Mutating a minibinder against a Nitrospira sortilin domain

The target was a sortilin N-terminal domain-containing protein from Nitrospira, possibly just one domain of it.

Target sequence: MASMALGVNAIEIDQTNPTIVYAGTTKGLFRTVNKGEQWERIGQSLPDPFISSLLLHPTEPSQLYVGGPKGVWKSSDSGKTWQAINQGITTLNMRALAMSTKNPQMLYAGTNGSGLYRSTDAGATWTAVPLTAAPVSSQ

Starting binder: MYNVSAQGFPYEGQNYLLIVIYRDESSFLMAVFYWPSEDGVDVDVQIVDGDTEIPDDVKDLILEAARRAR

Structure prediction before any mutation:
Amino acid sequence: MASMALGVNAIEIDQTNPTIVYAGTTKGLFRTVNKGEQWERIGQSLPDPFISSLLLHPTEPSQLYVGGPKGVWKSSDSGKTWQAINQGITTLNMRALAMSTKNPQMLYAGTNGSGLYRSTDAGATWTAVPLTAAPVSSQ
Amino acid sequence: MYNVSAQGFPYEGQNYLLIVIYRDESSFLMAVFYWPSEDGVDVDVQIVDGDTEIPDDVKDLILEAARRAR
Repeated sequence: MASMALGVNAIEIDQTNPTIVYAGTTKGLFRTVNKGEQWERIGQSLPDPFISSLLLHPTEPSQLYVGGPKGVWKSSDSGKTWQAINQGITTLNMRALAMSTKNPQMLYAGTNGSGLYRSTDAGATWTAVPLTAAPVSSQ
Repeated sequence: MYNVSAQGFPYEGQNYLLIVIYRDESSFLMAVFYWPSEDGVDVDVQIVDGDTEIPDDVKDLILEAARRAR
């Protein structure tokens, strides 16, 4: 990884091999295989180097998800190739991604301006989640 | 004991937090809320996956995450 003035937006550690770490930054997606001693840029095929969010499947470490200005992208080969997975999302600028640990097929995506979306099929399709909330006690 | 991540996203003039909370490897709570007022801490919480109830110590973690995201 080039040592430069960039924002690191997300870090994910491969739980099956903790020497492997991914970093999503404002200037690219980076991977180390030696606990951060050396970094390699990956994901050059992604349409925008700005990585706002990054997920690593907890038990299938070849499966990665990134979010950025051009949507959600999924790799099933440890970041070598990427596919857009945005069916159902109306605004592509992604600010947040999360995965349910109880059901890793279930993903959530927070967009810049169109709210929250949920997938139950690992990103193949998305539906809007109404943002309704009960008041929380003042603290 | 808890691990918390929080990611902000703007929607309709408000900032919402997508929060993932783990109590241990088998526990999971996810909530989405926004910070509606600068005069006080009103935090709306929506549980989208996980437990149906938020323990008091988890509420403190959510409020701290919301404060840091401001």

All structures and binding outcomes below came from prediction, and none was measured.

1. With Gln7Met, Tyr16Glu and Phe28Met, predicted affinity fell sharply from that of the starting binder, the first parent. Gln7 had hydrogen-bonded to target Ser53 and the Leu97 backbone, while Tyr16 lay against target Leu131 and Phe28 against target Ser100. The variant could not be placed reliably, perhaps because methionine lacks glutamine's amide and glutamate suits a leucine neighbor poorly.

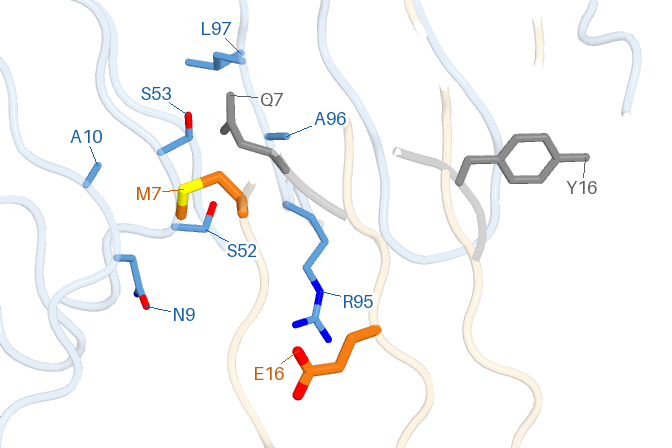
Gln7Met and Tyr16Glu, with target Ser53, Ala96 and Leu97 (old side chains gray, new orange, target blue). Throughout, dashed lines are the polar contacts of just the one model drawn; the text follows the consensus of the predictions, so the two can differ.

2. Pro10Ala, Gln46Glu and Leu63Lys were a probable impairment to binding. Pro10 had rested on target Arg95 and Asn112, and Gln46 had hydrogen-bonded to the target backbone at Pro130 and Thr132. No dependable complex emerged. Leu63, in the binder's helix, had no steady target contact, so any effect there was probably indirect.

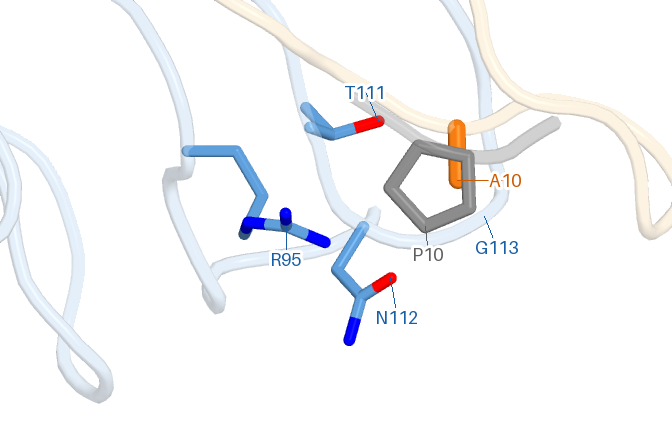
Pro10Ala, with target Arg95, Asn112 and Gly113.

3. For Gln7Thr and Tyr11Phe, predicted binding worsened. Phe11 kept tyrosine's contacts with target Gly113 to Gly115 and Leu131. The shorter Thr7 still touched target Ala96 but lost the hydrogen bonds to Ser53 and Leu97, a possible cost that a new bond from binder Gln46 to target Thr132 apparently did not repay.

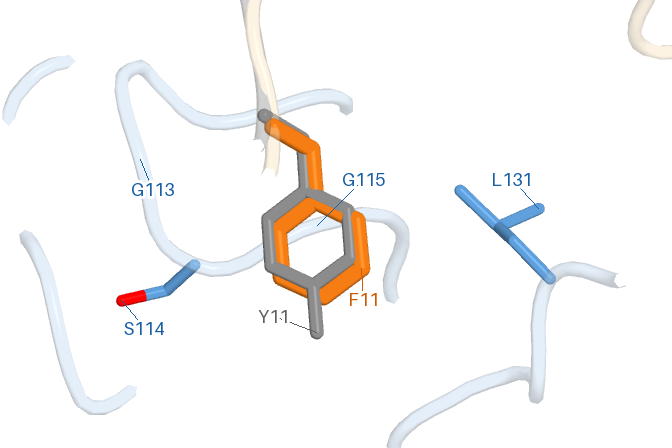
Tyr11Phe, with target Gly113, Ser114, Gly115 and Leu131.

4. Introduced together, Phe9Leu and Tyr11Arg were a large predicted setback. Phe9, in the binder's first strand, had nestled among target Arg95, Gly110, Gly115, Leu116 and Leu131, with Tyr11 alongside. Glycines leave room for flat rings to approach the backbone, so removing both rings may explain why no convincing binding mode remained.

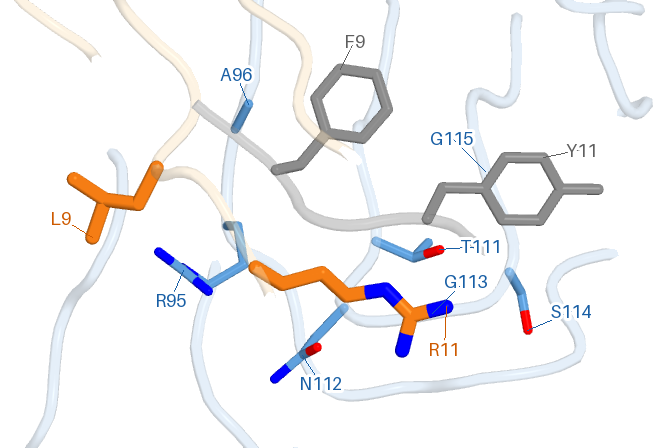
Phe9Leu and Tyr11Arg overlaid on the parent's pose, with target Arg95 and Gly113 to Gly115.

5. When Met1Pro, Val20Thr and Tyr22Gln were applied, predicted binding went up greatly, and this variant became the parent. The mutated sites did not explain it: position 1 still had no steady contact, Thr20 grazed target Ala98 as valine had, and Gln22 stayed against target Thr101. Nearby, binder Leu29 settled onto target Ala98 and Tyr108, while binder Phe28 and Met30 left target Ser100 and Tyr108, respectively. The third strand may have found a better seat.

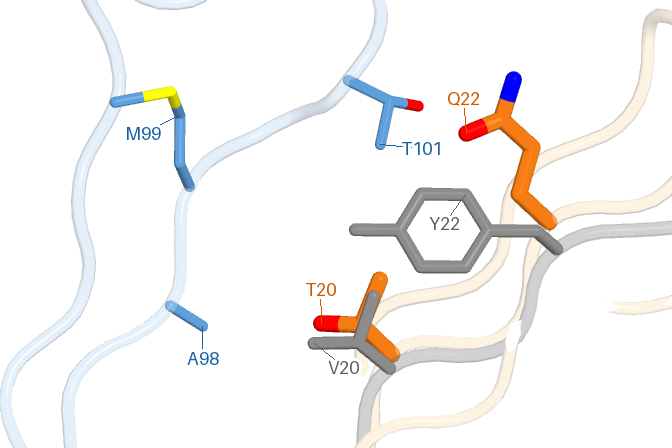
Tyr22Gln and Val20Thr, with target Ala98, Met99 and Thr101.

6. Tyr11Gln, Leu29Phe and Gln46Trp strongly destabilized the modelled complex, leaving its arrangement uncertain. The variant gave up the ring beside target Gly113 to Gly115, enlarged the residue against target Ala98 and Tyr108, and replaced the amide bonded to target Pro130 and Thr132. Lost packing, crowding or lost hydrogen bonds could each have contributed.

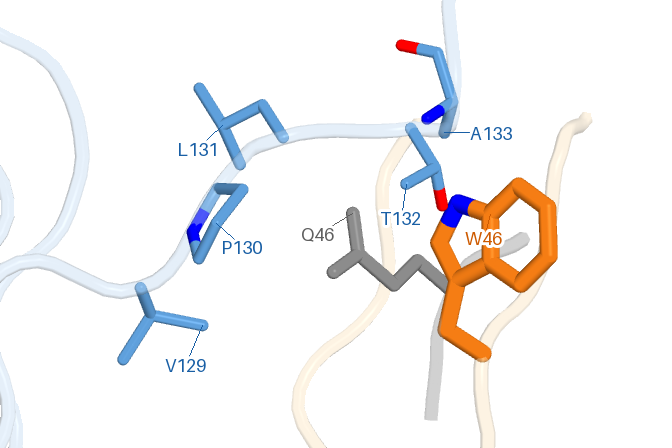
Gln46Trp overlaid on the parent's pose, with target Pro130, Leu131 and Thr132.

7. With Phe9Glu, Pro10Leu and Val48Gln, predicted affinity dropped steeply, and no reliable pose was found. Pro10 had leaned on target Arg95 and Asn112, and Val48 on target Tyr108. Glutamate at position 9 would put a charge beside target Leu116 and Leu131, where shedding its water would probably be costly.

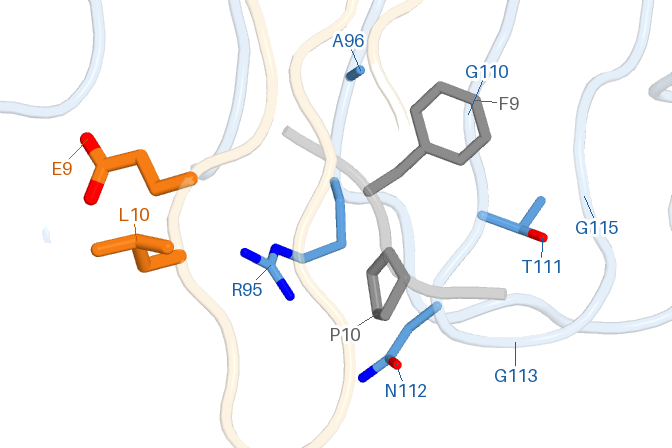
Phe9Glu and Pro10Leu overlaid on the parent's pose, with target Arg95, Gly110 and Asn112.

8. Val4Tyr, Asp44Glu and Gln46Glu amounted to a probable impairment. Position 4 remained without steady contact. Asp44 had touched target Ala133 and bonded to the Ala134 backbone, whereas Glu44 only brushed them. Glu46 held target Thr132 but lost the bond to the Pro130 backbone, plausibly because a carboxylate cannot donate to a carbonyl.

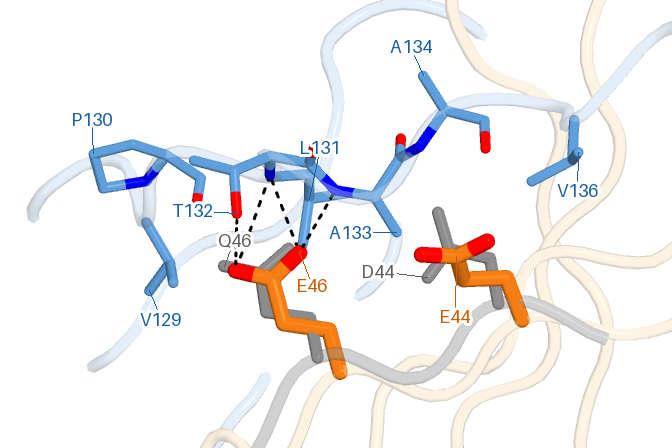
Gln46Glu and Asp44Glu, with target Pro130 and Thr132 to Ala134.

9. For Phe9Asn, Tyr11Glu and Leu18Tyr, predicted binding worsened greatly, with no trustworthy placement. Both first-strand rings became smaller polar groups. Leu18, in the second strand, had fitted among target Ala96, Leu97, Ala98, Tyr108 and Leu116, a nonpolar patch where tyrosine may have been too bulky.

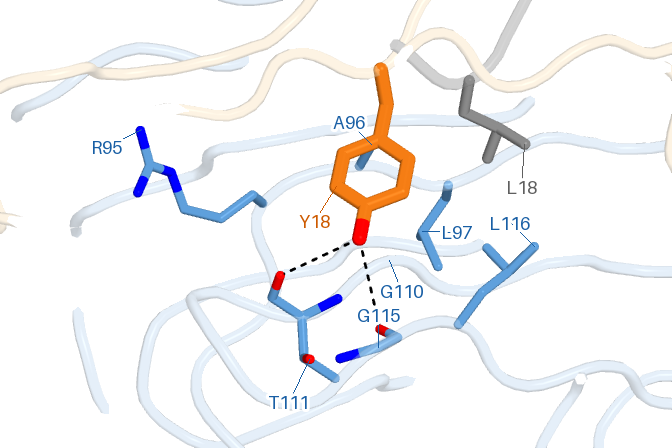
Leu18Tyr, with target Ala96, Leu97 and Leu116.

10. Tyr16Met and Gln22His were a predicted setback. His22 kept the contact with target Thr101. Met16, however, scarcely reached target Leu131, which tyrosine had covered, and binder Phe9 also lost touch with that leucine. The Tyr16 ring may therefore have supported a small hydrophobic cluster.

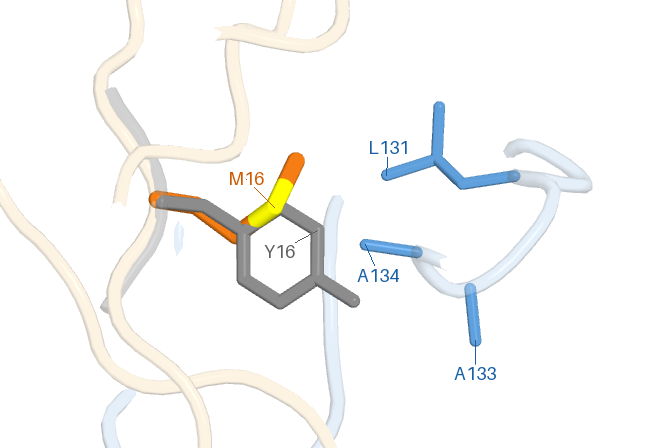
Tyr16Met, with target Leu131, Ala133 and Ala134.

11. When Gly8Tyr, Pro10Glu and Gln46Glu were applied, predicted binding went far down, and the binder shifted. Tyr8 added only glancing contact with target Ala96. Glu10 gained backbone hydrogen bonds around target Gly113 but left Arg95, despite their opposite charges. Glu46 lost its bonds to target Pro130 and Thr132, and binder Leu18 left target Leu97. The new bonds apparently did not offset these losses.

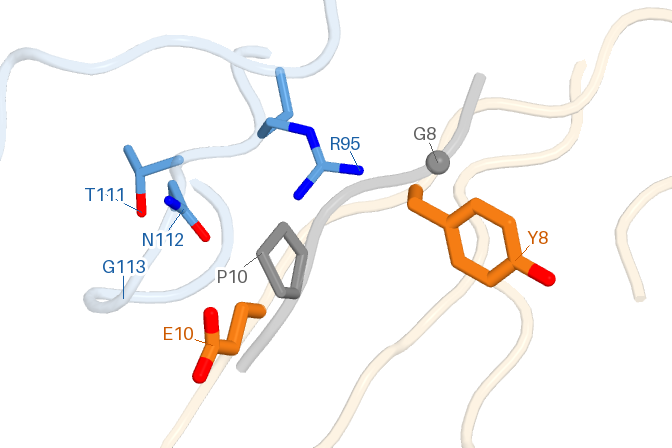
Pro10Glu and Gly8Tyr, with target Arg95 and Thr111 to Gly113.

12. Gln7Asn, Phe33Arg and Ile62Val stabilized the modelled complex, making this variant the parent. Asn7 kept target Ala96 but lost the bond to the Leu97 backbone, Arg33 gave up phenylalanine's contacts with target Ala133 and Pro135, and position 62 had no steady contact before or after. Binder Val45 gained target Val136, but the contacts offered no clear explanation.

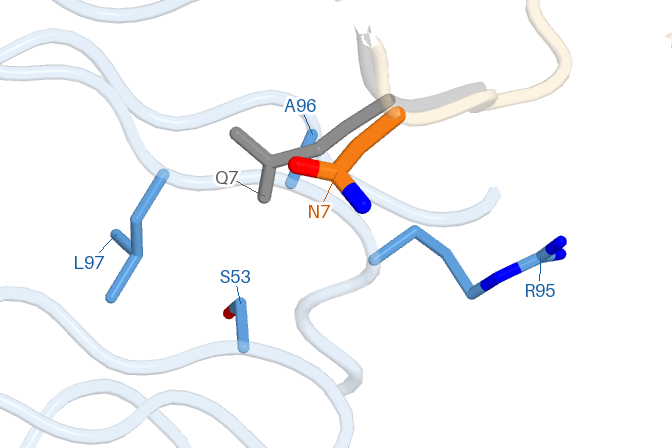
Gln7Asn, with target Ser53, Ala96 and Leu97.

13. With Leu29Glu, Val45Leu and Asp49Lys, predicted affinity fell sharply. Glu29 stayed on target Tyr108 but traded Ala98 for Ser100, probably because a charge suited the nonpolar patch poorly. Leu45 lost valine's backbone bond to target Ala134 and its contact with Val136. Lys49 touched target Met106, abandoning aspartate's hydrogen bond to Ser100 and contact with Tyr108.

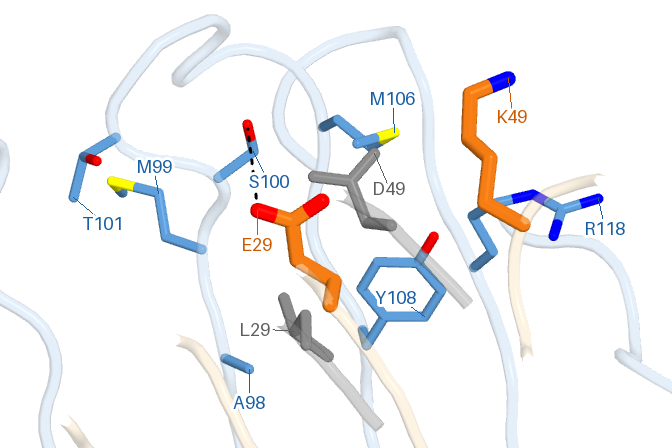
Leu29Glu and Asp49Lys, with target Ala98, Ser100, Met106 and Tyr108.

14. Leu18Phe and Asp49Asn were a probable severe impairment, and the binder's position became uncertain. Phenylalanine retained hydrophobicity but may have overfilled the space between target Ala96, Ala98 and Leu116. Asparagine removed the charge from the group bonded to target Ser100, so size at position 18 was not the only possible cause.

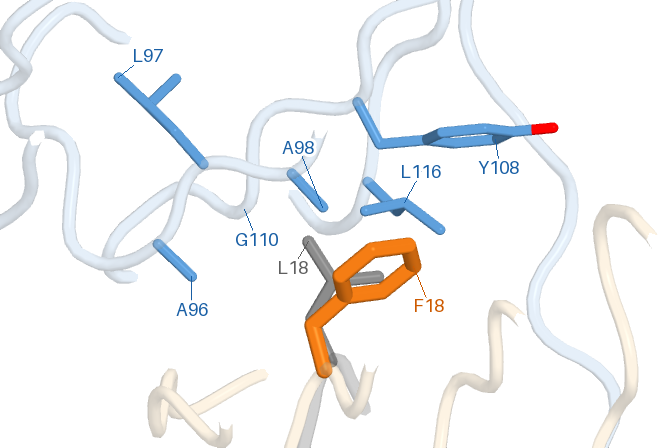
Leu18Phe, with target Ala96, Ala98, Tyr108 and Leu116.

15. For Leu18Ile and Val45Ala, predicted binding worsened. Ile18 kept most of leucine's partners but lost target Leu97, and binder Leu29 came off target Ala98. Ala45 only skimmed target Ala134 to Val136, which valine had engaged. Since isoleucine matches leucine in size, branching may also have mattered at position 18.

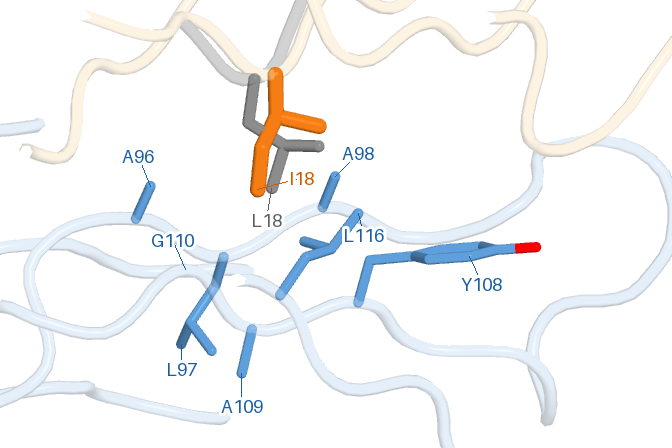
Leu18Ile, with target Ala96 to Ala98, Tyr108 and Leu116.

16. Phe9Leu and Asp49Glu were a large predicted setback. Glu49 preserved the contacts with target Ser100 and Tyr108. Leu9 kept target Arg95 and Gly110 but lost Gly115, Leu116 and Leu131, and binder Pro10 and Tyr11 shed contacts too. This suggested that the Phe9 ring had helped seat its neighbors.

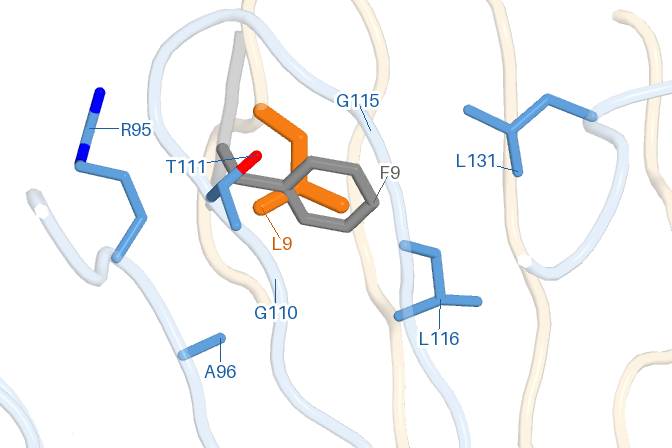
Phe9Leu, with target Arg95, Gly110, Gly115, Leu116 and Leu131.

17. When Asn7Gln and Gln22Tyr were applied, predicted binding went up, and this variant became the parent. Both restored starting residues. Longer than asparagine by one carbon, Gln7 hydrogen-bonded to target Ser53 and the Leu97 backbone, while Tyr22 kept the contact with target Thr101. Binder Asp49 gained a bond to target Tyr108. These bonds may have outweighed contacts lost at target Ala133 and Val136.

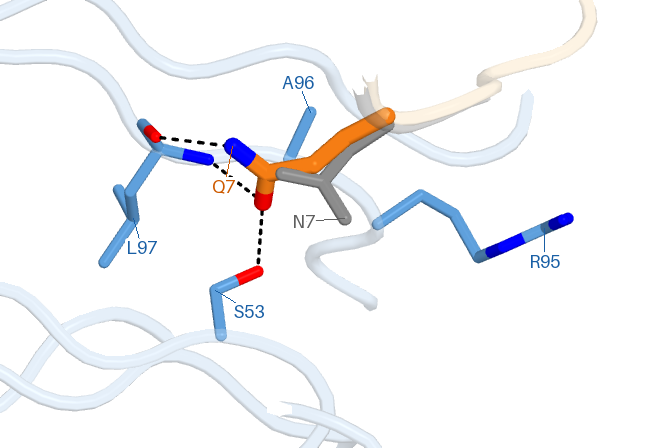
Asn7Gln, with target Ser53, Ala96 and Leu97.

18. Gln7Met, Phe9His and Asp49Asn greatly destabilized the modelled complex, which had no well-defined pose. Methionine could not replace the amide bonded to target Ser53 and Leu97, histidine offered target Leu116 and Leu131 a smaller, more polar ring, and asparagine neutralized the partner of target Ser100 and Tyr108. Their effects could not be separated.

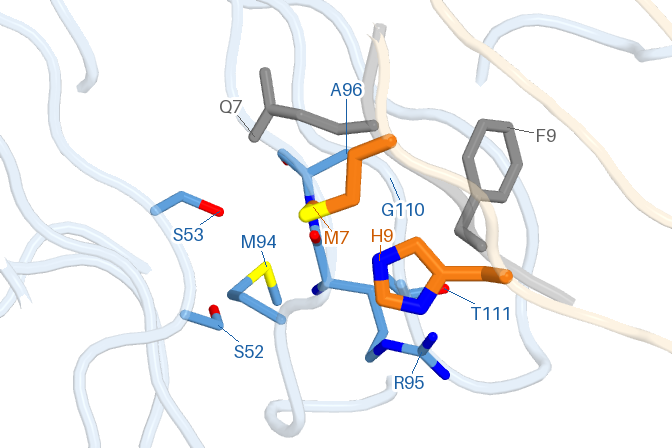
Phe9His and Gln7Met overlaid on the parent's pose, with target Ser53, Arg95 and Gly110.

19. With Pro10Glu, Tyr11Phe and Asp49Glu, predicted affinity fell. Glu49 kept its bonds to target Ser100 and Tyr108. Glu10 gained backbone bonds but lost proline's packing on target Arg95 and Asn112, and Phe11 left target Gly113. Binder Gln7, Phe9 and Leu18 each lost a contact too, suggesting a disturbance that spread beyond the mutated sites.

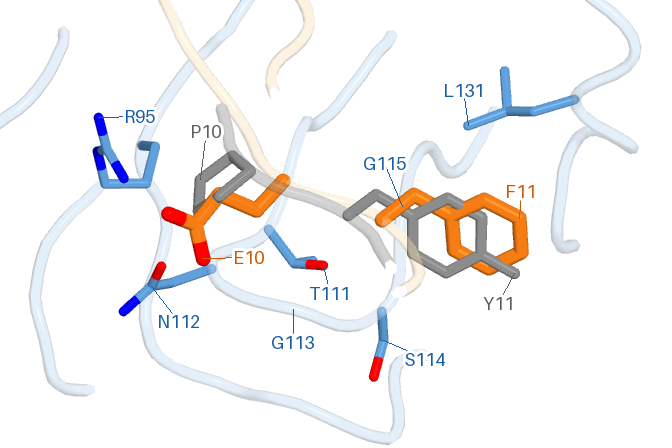
Pro10Glu and Tyr11Phe, with target Arg95 and Asn112 to Gly115.

The best design was variant 17, which carried Met1Pro, Val20Thr, Phe33Arg and Ile62Val. It had a confidently modelled interface and was predicted to bind far better than the starting binder.

Final binder: PYNVSAQGFPYEGQNYLLITIYRDESSFLMAVRYWPSEDGVDVDVQIVDGDTEIPDDVKDLVLEAARRAR

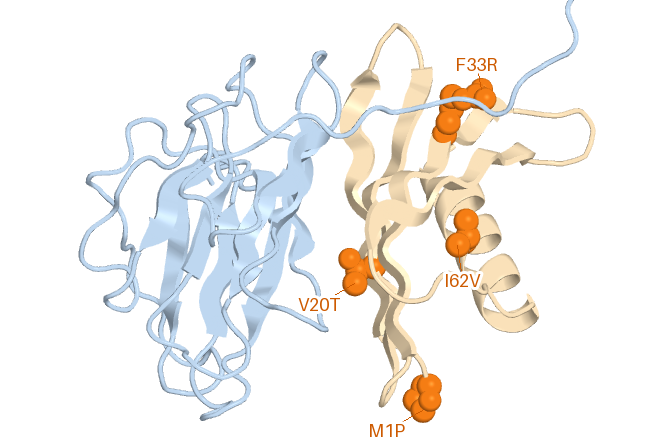
The final complex, with the target pale blue, the binder pale orange and side chains differing from the start as orange spheres.

The predictions favored a closely fitted nonpolar center, although no mutation was tested alone. Binder Phe9, Tyr11 and Tyr16 supplied aromatic rings around target Leu131 and the glycine-rich stretch from Gly110 to Gly115, with Pro10 against target Arg95 and Asn112. Binder Leu18, Leu29 and Val48 supplied medium-sized aliphatic groups for the surface formed by target Ala96, Ala98, Tyr108 and Leu116.

Around that center, the models favored well-placed polar groups: glutamine at binder position 7 for target Ser53 and Leu97, glutamine at 46 for the target backbone at Pro130 and Thr132, and aspartate at 49 for target Ser100 and Tyr108. Binder Tyr22 and Ser27 met target Thr101, and binder Asp51 formed a salt bridge with target Lys102.

The predictions argued against charges in the nonpolar center, bulkier residues at binder positions 18 and 29, and replacing binder Phe9, Pro10, Tyr11, Gln46 or Asp49, even conservatively. The retained mutations all lay at positions with little or no target contact in the final model, so the predictions favored preserving the central contacts and varying their surroundings.